Biochemist: The target is (+)-neomenthol dehydrogenase from Pentapetalae.

Target sequence: MIFISPNHHLQVNNAGILGAGTDRDAFTVAASKLRAGEDVNWSETMTKTYELAEECLKTNYFGAKRMSETFIPLLQLSDSPRIVNVSSSMGKLKNVSNEWARAILNDAENLTEERVDEVVNKYLKDFKEGSLEAGGWPDSTIAYCISKAAMNAYTRILAKKHPSFCINCVCPSYVKTDFNYNTGFSTVEEGAQGPVRLALLPNGGPSGLFFYRLEESEF

Starting minibinder sequence: MIIVVYSKNEKELEENIIKGVKIALKLGYNPELLIVIKLKDDDDDDDEDEKIIKKIKETTKKLLKEFS

Every structure here, and every gain, loss or neutral effect, is computed rather than measured.

Is the candidate with binder edits V4P, L27F and K55Y favourable or unfavourable for binding?

Structural biologist: Strongly unfavourable, by prediction. Proline has no backbone NH to donate, and the binder's first strand loses its backbone hydrogen bonds to target I2 and I4. In the helices, F27 gains packing against target L10 and V12, while Y55 loses lysine's contact with target L74. Disrupted strand pairing is a plausible cause, though no edit is isolated.

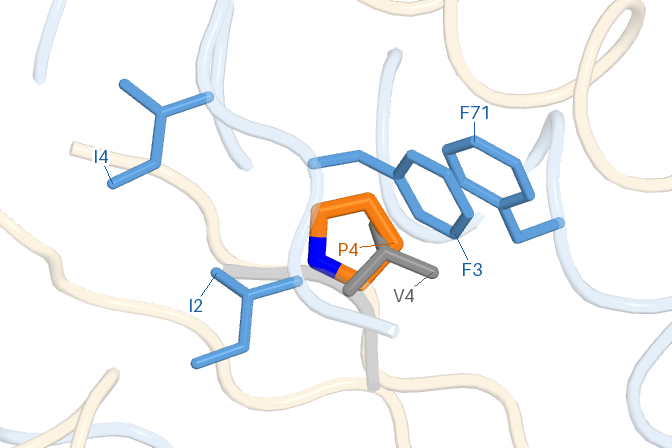
V4P near target I2, F3, I4 and F71, with the old side chain gray, the new one orange and target residues blue. Here and below, any dashes link polar atoms that lie close in one sampled model; the text counts only contacts that most of the models share.

Biochemist: Would you keep I3W or drop it?

Structural biologist: Drop it; predicted binding suffers. On the first strand, isoleucine touches target M1 and F3, whereas tryptophan keeps only F3. The bulky ring may fit less well there.

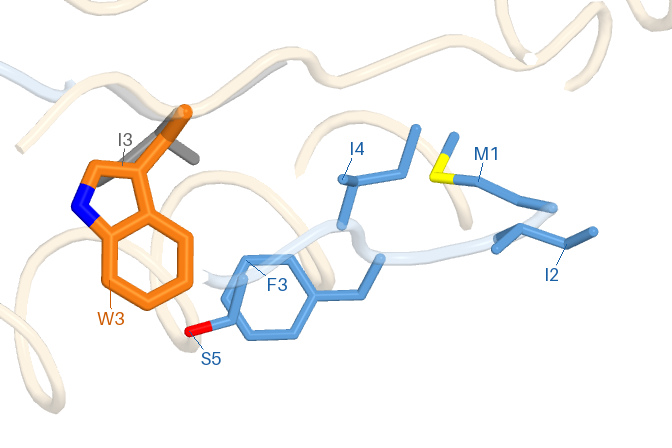
I3W beside target M1 and F3.

Biochemist: Is I2Y worth synthesizing if my goal is tighter binding?

Structural biologist: Yes, it is predicted to bind better and becomes the working design. This first-strand position keeps its backbone bond to target I4 and its contacts with P6 and M67. Tyrosine adds packing against target I4, G63 and A64, plus hydrogen bonds to the backbone of T59 and A64. The ring probably fills spare room while bringing its hydroxyl to polar partners.

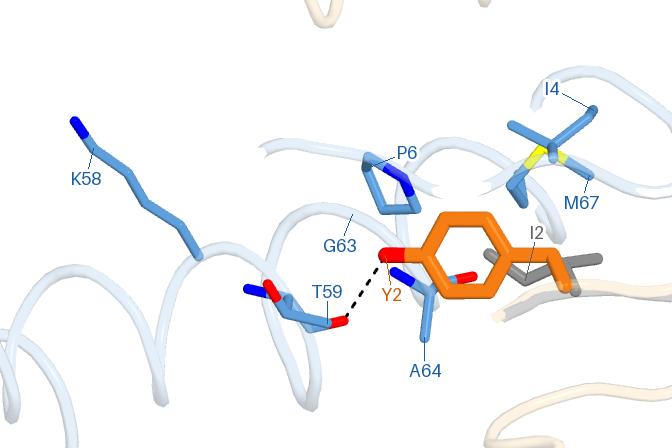
I2Y among target I4, P6, T59, G63, A64 and M67.

Biochemist: Would one anticipate L33Q binding less well than the working design?

Structural biologist: Yes, much weaker binding is expected. Leucine on the second strand rests against target A64 and I83, while the glutamine candidate cannot be placed reliably. I infer that a polar amide is poorly suited to this nonpolar patch.

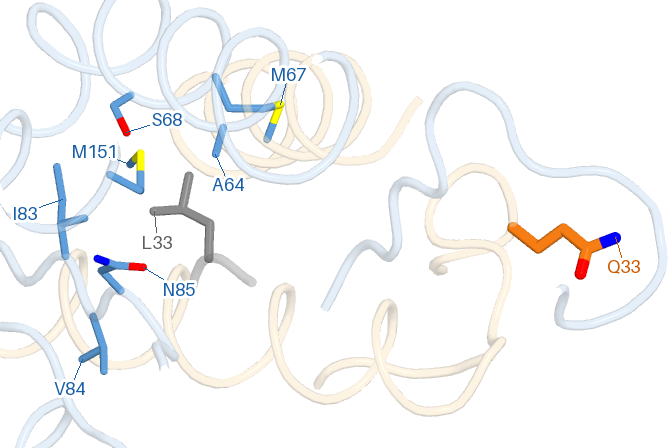
L33Q laid onto the earlier design's pose, near target A64, M67 and I83.

Biochemist: Does L64Q bind more tightly than the working design?

Structural biologist: No, about as tightly in the prediction, so leucine stays. This second-helix position trades packing against target I4 for a hydrogen bond to the backbone of target S5, perhaps an even exchange.

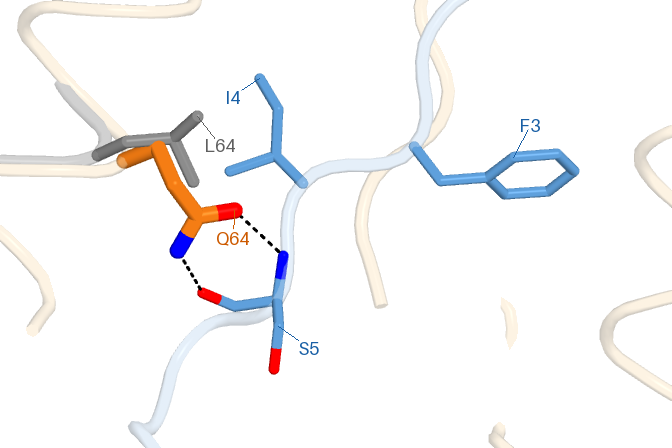
L64Q beside target F3, I4 and S5.

Biochemist: Compare N30E with the working design: which binds more tightly?

Structural biologist: Neither; they are modelled as equivalent, and the edit is set aside. The loop asparagine only grazes target V86, Y144 and K148. The longer glutamate packs against Y144 and hydrogen-bonds to it, but the cost of taking its charge out of water may offset that.

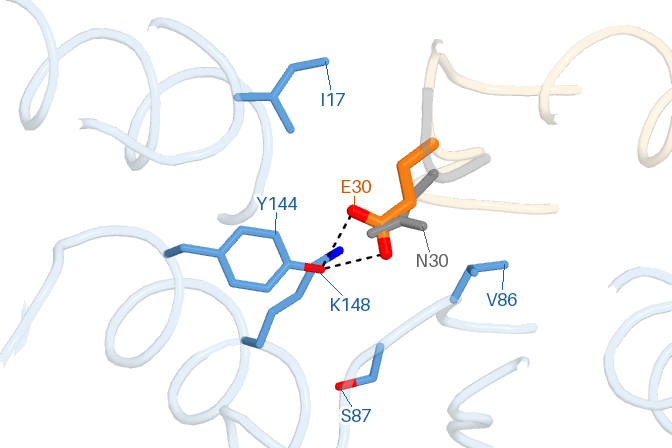
N30E near target V86, Y144 and K148.

Biochemist: Are V4A, K26E and I56P together favourable or unfavourable?

Structural biologist: They are predicted to be very unfavourable. The first strand slips in register: binder position 4 pairs with target F3 instead of I2, and binder Y2 with target S5 instead of I4. P56 loses isoleucine's contact with target L74 and may distort the second helix, while position 26 still touches target V188. Either disturbance could matter.

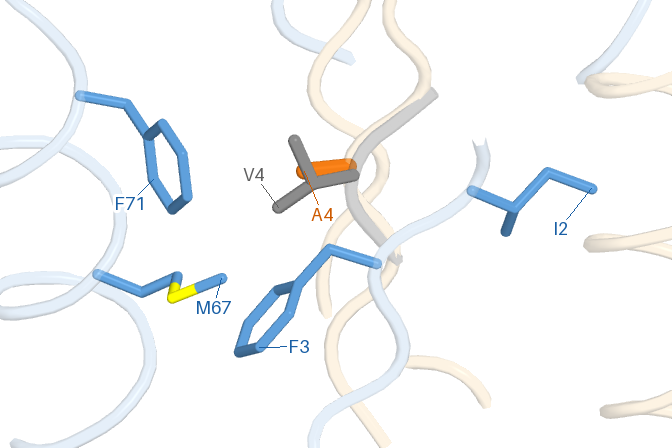
V4A near target I2, F3 and F71.

Biochemist: Would you keep E32Q or drop it?

Structural biologist: Either way; predicted binding hardly shifts, so the working design retains glutamate. Both loop residues touch target N60 and share a backbone hydrogen bond with target V86, suggesting that the charge is dispensable.

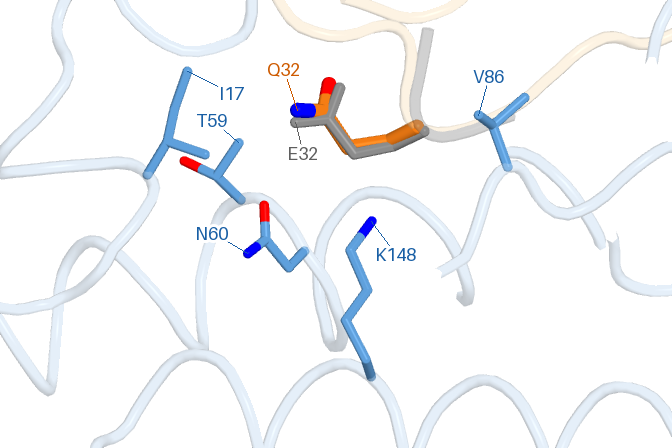
E32Q near target N60, V86 and K148.

Biochemist: Is the candidate with K22R, E32D and K55E worth making for tighter binding?

Structural biologist: Probably not; computed binding looks unchanged, and it is not carried forward. The helix positions keep their partners, 22 with target V188 and E189, and 55 with target L74. D32 keeps the backbone bond to target V86 and exchanges packing against N60 for a salt bridge with K148, with no evident net gain for the combination.

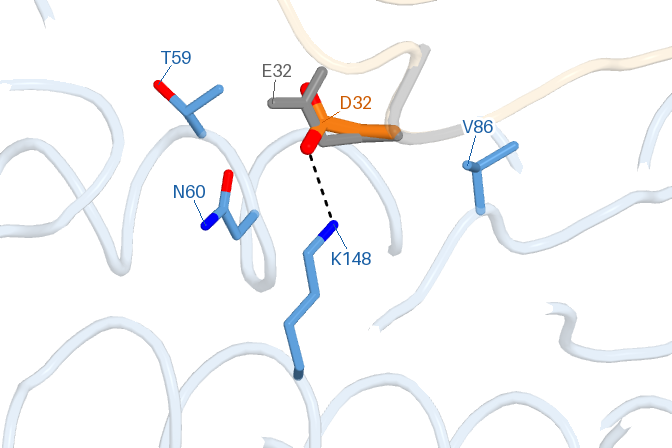
E32D beside target N60, V86 and K148.

Biochemist: Would one anticipate weaker binding from V4Y?

Structural biologist: Yes, far weaker binding is predicted. Tyrosine keeps valine's contact with target F71 and adds F3 and M67, but its backbone partner moves from target I2 to F3. Binder Y2 shifts too, just as in the alanine-containing candidate. Valine's size and branched shape probably help hold the strand in register.

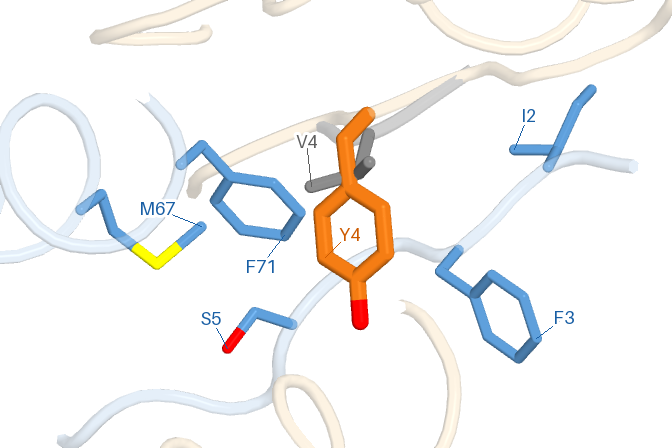
V4Y among target I2, F3, M67 and F71.

Biochemist: Do G28F, I56N and K57L together give tighter binding?

Structural biologist: No, much looser by prediction. In the working design, loop G28 lies just within reach of target I17, T177 and F179. On the second helix, I56 meets target L74 and K57 brushes target I2. The candidate has no dependable bound structure, so crowding at the loop and lost hydrophobic packing are only possibilities.

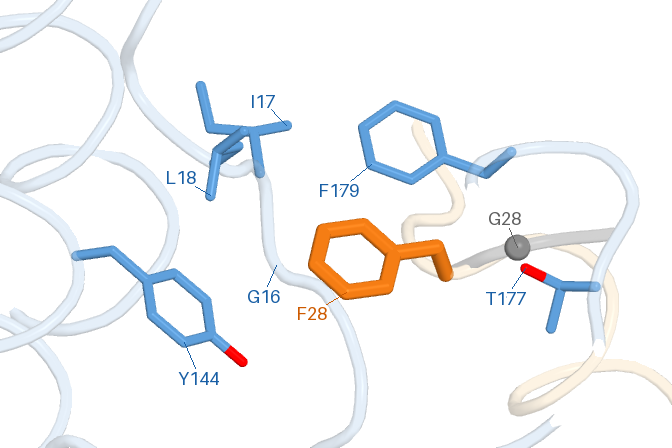
G28F near target I17, T177 and F179.

Biochemist: Which binds more tightly, E32V or the working design?

Structural biologist: Neither; the predictions are comparable, and glutamate stays. Valine also touches target N60 and preserves the backbone bond to target V86. That bond survives every substitution tried here, which may explain the tolerance.

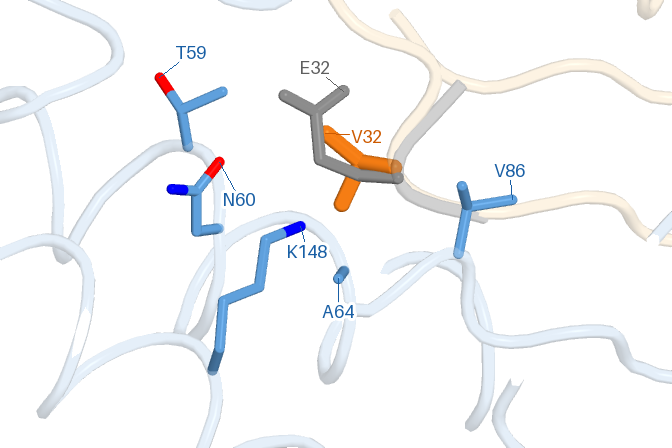
E32V beside target N60 and V86.

Biochemist: Is combining M1S, L25M and K38W favourable or unfavourable?

Structural biologist: Unfavourable, as modelled. At the binder's N-terminus, serine loses methionine's contact with target F3. M25, in the first helix, swaps target A192 for P172. On the second strand, W38 keeps the backbone bonds but loses lysine's salt bridge with target D79. Their contributions cannot be separated.

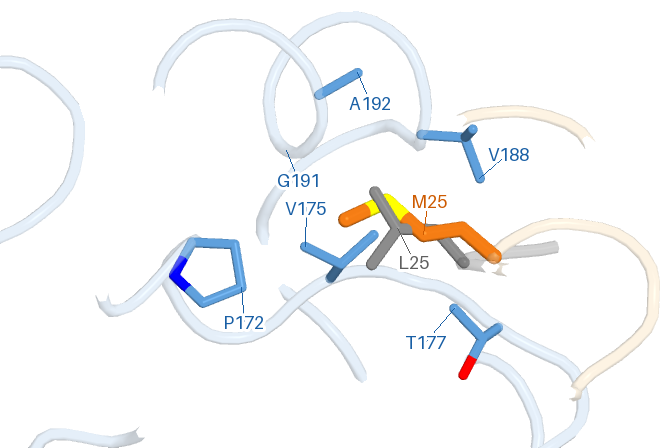
L25M near target P172, V188, G191 and A192.

Biochemist: Would you keep or drop the candidate with L39N, I52G and T60A?

Structural biologist: Drop it; predicted binding suffers badly. In the second helix, G52 gives up contact with target L77, and A60 keeps target I2 but loses I4. Loop position 39 only skims target D79 either way. Reduced packing and glycine's tendency to loosen helices could both contribute.

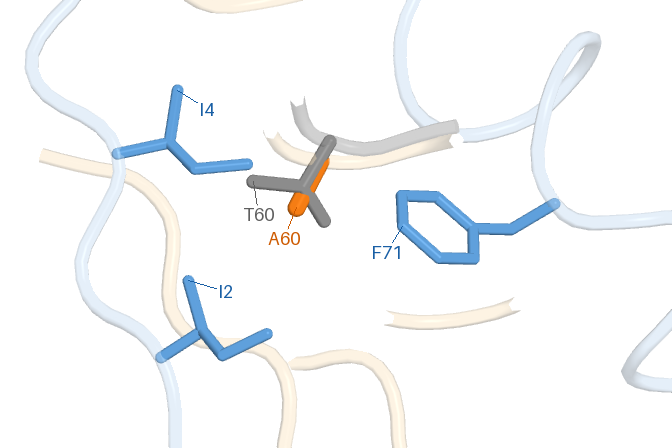
T60A beside target I2, I4 and F71.

Biochemist: Is K38I worth synthesizing for tighter binding?

Structural biologist: No, it is expected to bind worse. Isoleucine keeps the contacts with target S78 and S80, but loses both the salt bridge and the backbone bond to D79. Tryptophan also lacks that salt bridge, so lysine's charge probably helps secure this end of the strand.

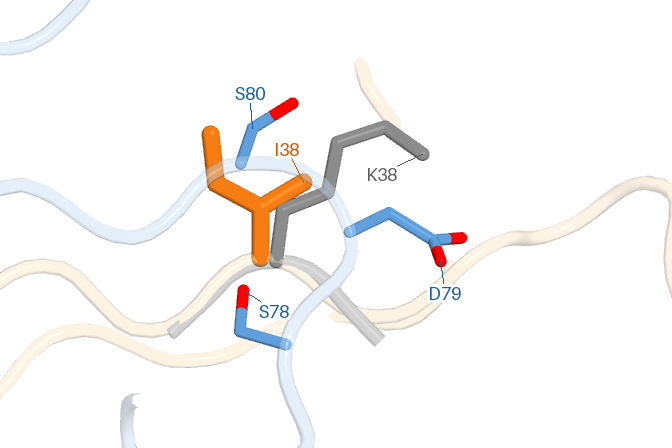
K38I beside target S78, D79 and S80.

Biochemist: Would one anticipate G20I, G28I and L63V together weakening binding?

Structural biologist: Yes, a large loss is predicted. In the working design, first-helix G20 lies near target M1 and F3, G28 near target I17, T177 and F179, and second-helix L63 against target M67, T70 and F71. No trustworthy arrangement emerges for the candidate. The isoleucines might crowd their surroundings, or valine might be too short.

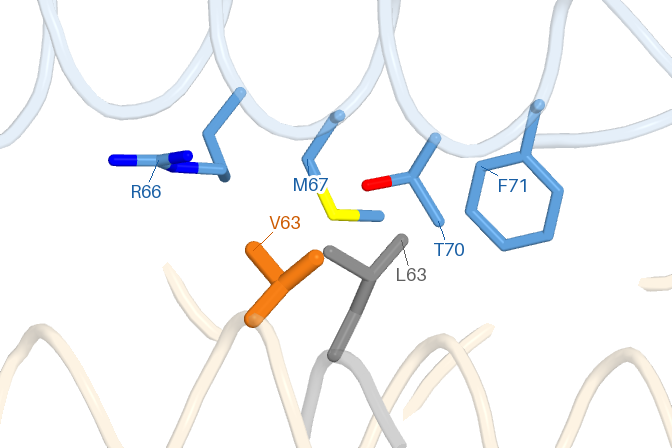
L63V near target M67, T70 and F71.

Biochemist: Does the candidate with I17V, N30E and P31I bind more tightly than the working design?

Structural biologist: Yes, more tightly by prediction, and all three edits are carried forward. Binder V17, in the first helix, keeps target V196 and L200 but loses A199. In the loop, E30 now lies against target I17 and F179, while I31 touches target V86 as proline does. Nearby, binder L33 gains target M67 and binder L34 gains target P195. The loop may settle differently, but N30E alone looks neutral, and no single edit can take the credit.

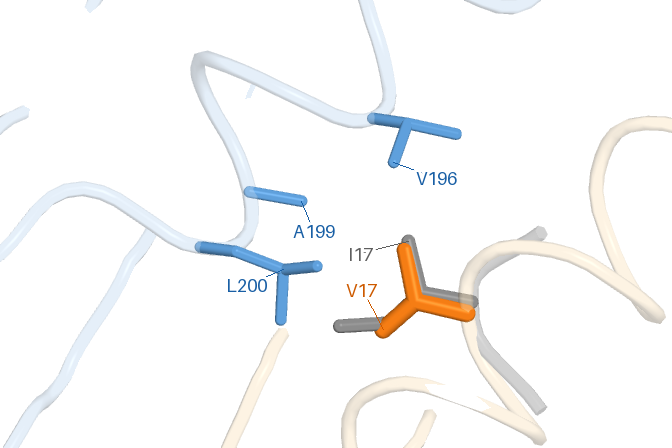
I17V beside target V196, A199 and L200.

Biochemist: Compare I3L with this working design: which binds more tightly?

Structural biologist: Neither; they are computed to be about equal, so isoleucine stays. Both touch target F3, and their similar size and hydrophobicity probably make them interchangeable on this strand.

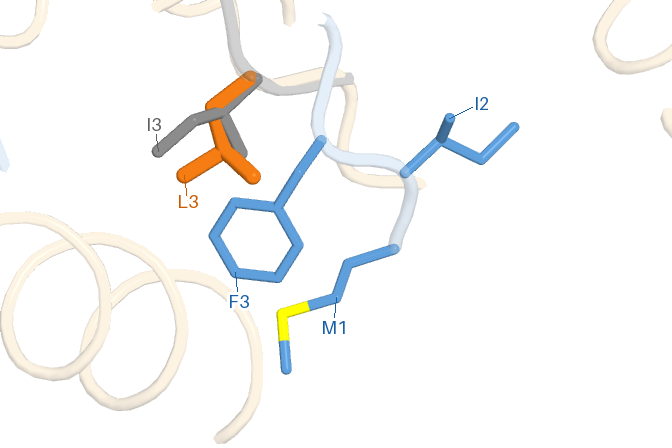
I3L near target M1, I2 and F3.

Biochemist: Which design comes out best overall?

Structural biologist: The one carrying I2Y, I17V, N30E and P31I, predicted to bind far better than the start.

Its sequence: MYIVVYSKNEKELEENVIKGVKIALKLGYEIELLIVIKLKDDDDDDDEDEKIIKKIKETTKKLLKEFS

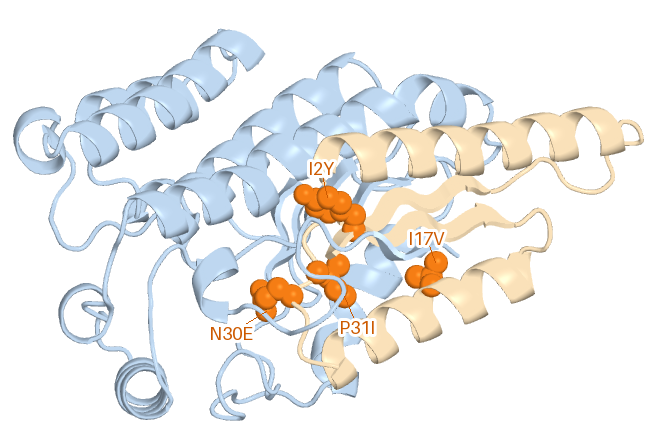
The whole final complex, with the target pale blue, the binder pale orange and side chains that differ from the start as orange spheres.

Biochemist: What does this target want from a binder?

Structural biologist: The predictions favour two strands paired with the target's backbone. On the first, binder positions 2 and 4 pair with target I4 and I2. They favour tyrosine at 2 for packing and hydrogen bonding, isoleucine or leucine at 3, and valine at 4. On the second, binder L34, V36 and K38 pair with target V84, R82 and D79, with a hydrophobic side chain preferred at 33 and lysine at 38.

The helices add largely nonpolar packing: binder V17, V21 and L25 cover the target surface running from V188 to L200, while binder I52, I56, L63 and F67 cover that around M67, F71, L74 and L77. Binder V17, E30 and I31 are favoured as a set, position 32 tolerates varied side chains, and position 64 accepts glutamine.

The predictions argue against large aromatics at binder positions 3 and 4, a polar amide at 33, and losing the charge at 38. Proline at 4 or 56, smaller packing residues on the second helix, and bulk in place of G20 or G28 also look risky, though that evidence comes only from combined edits.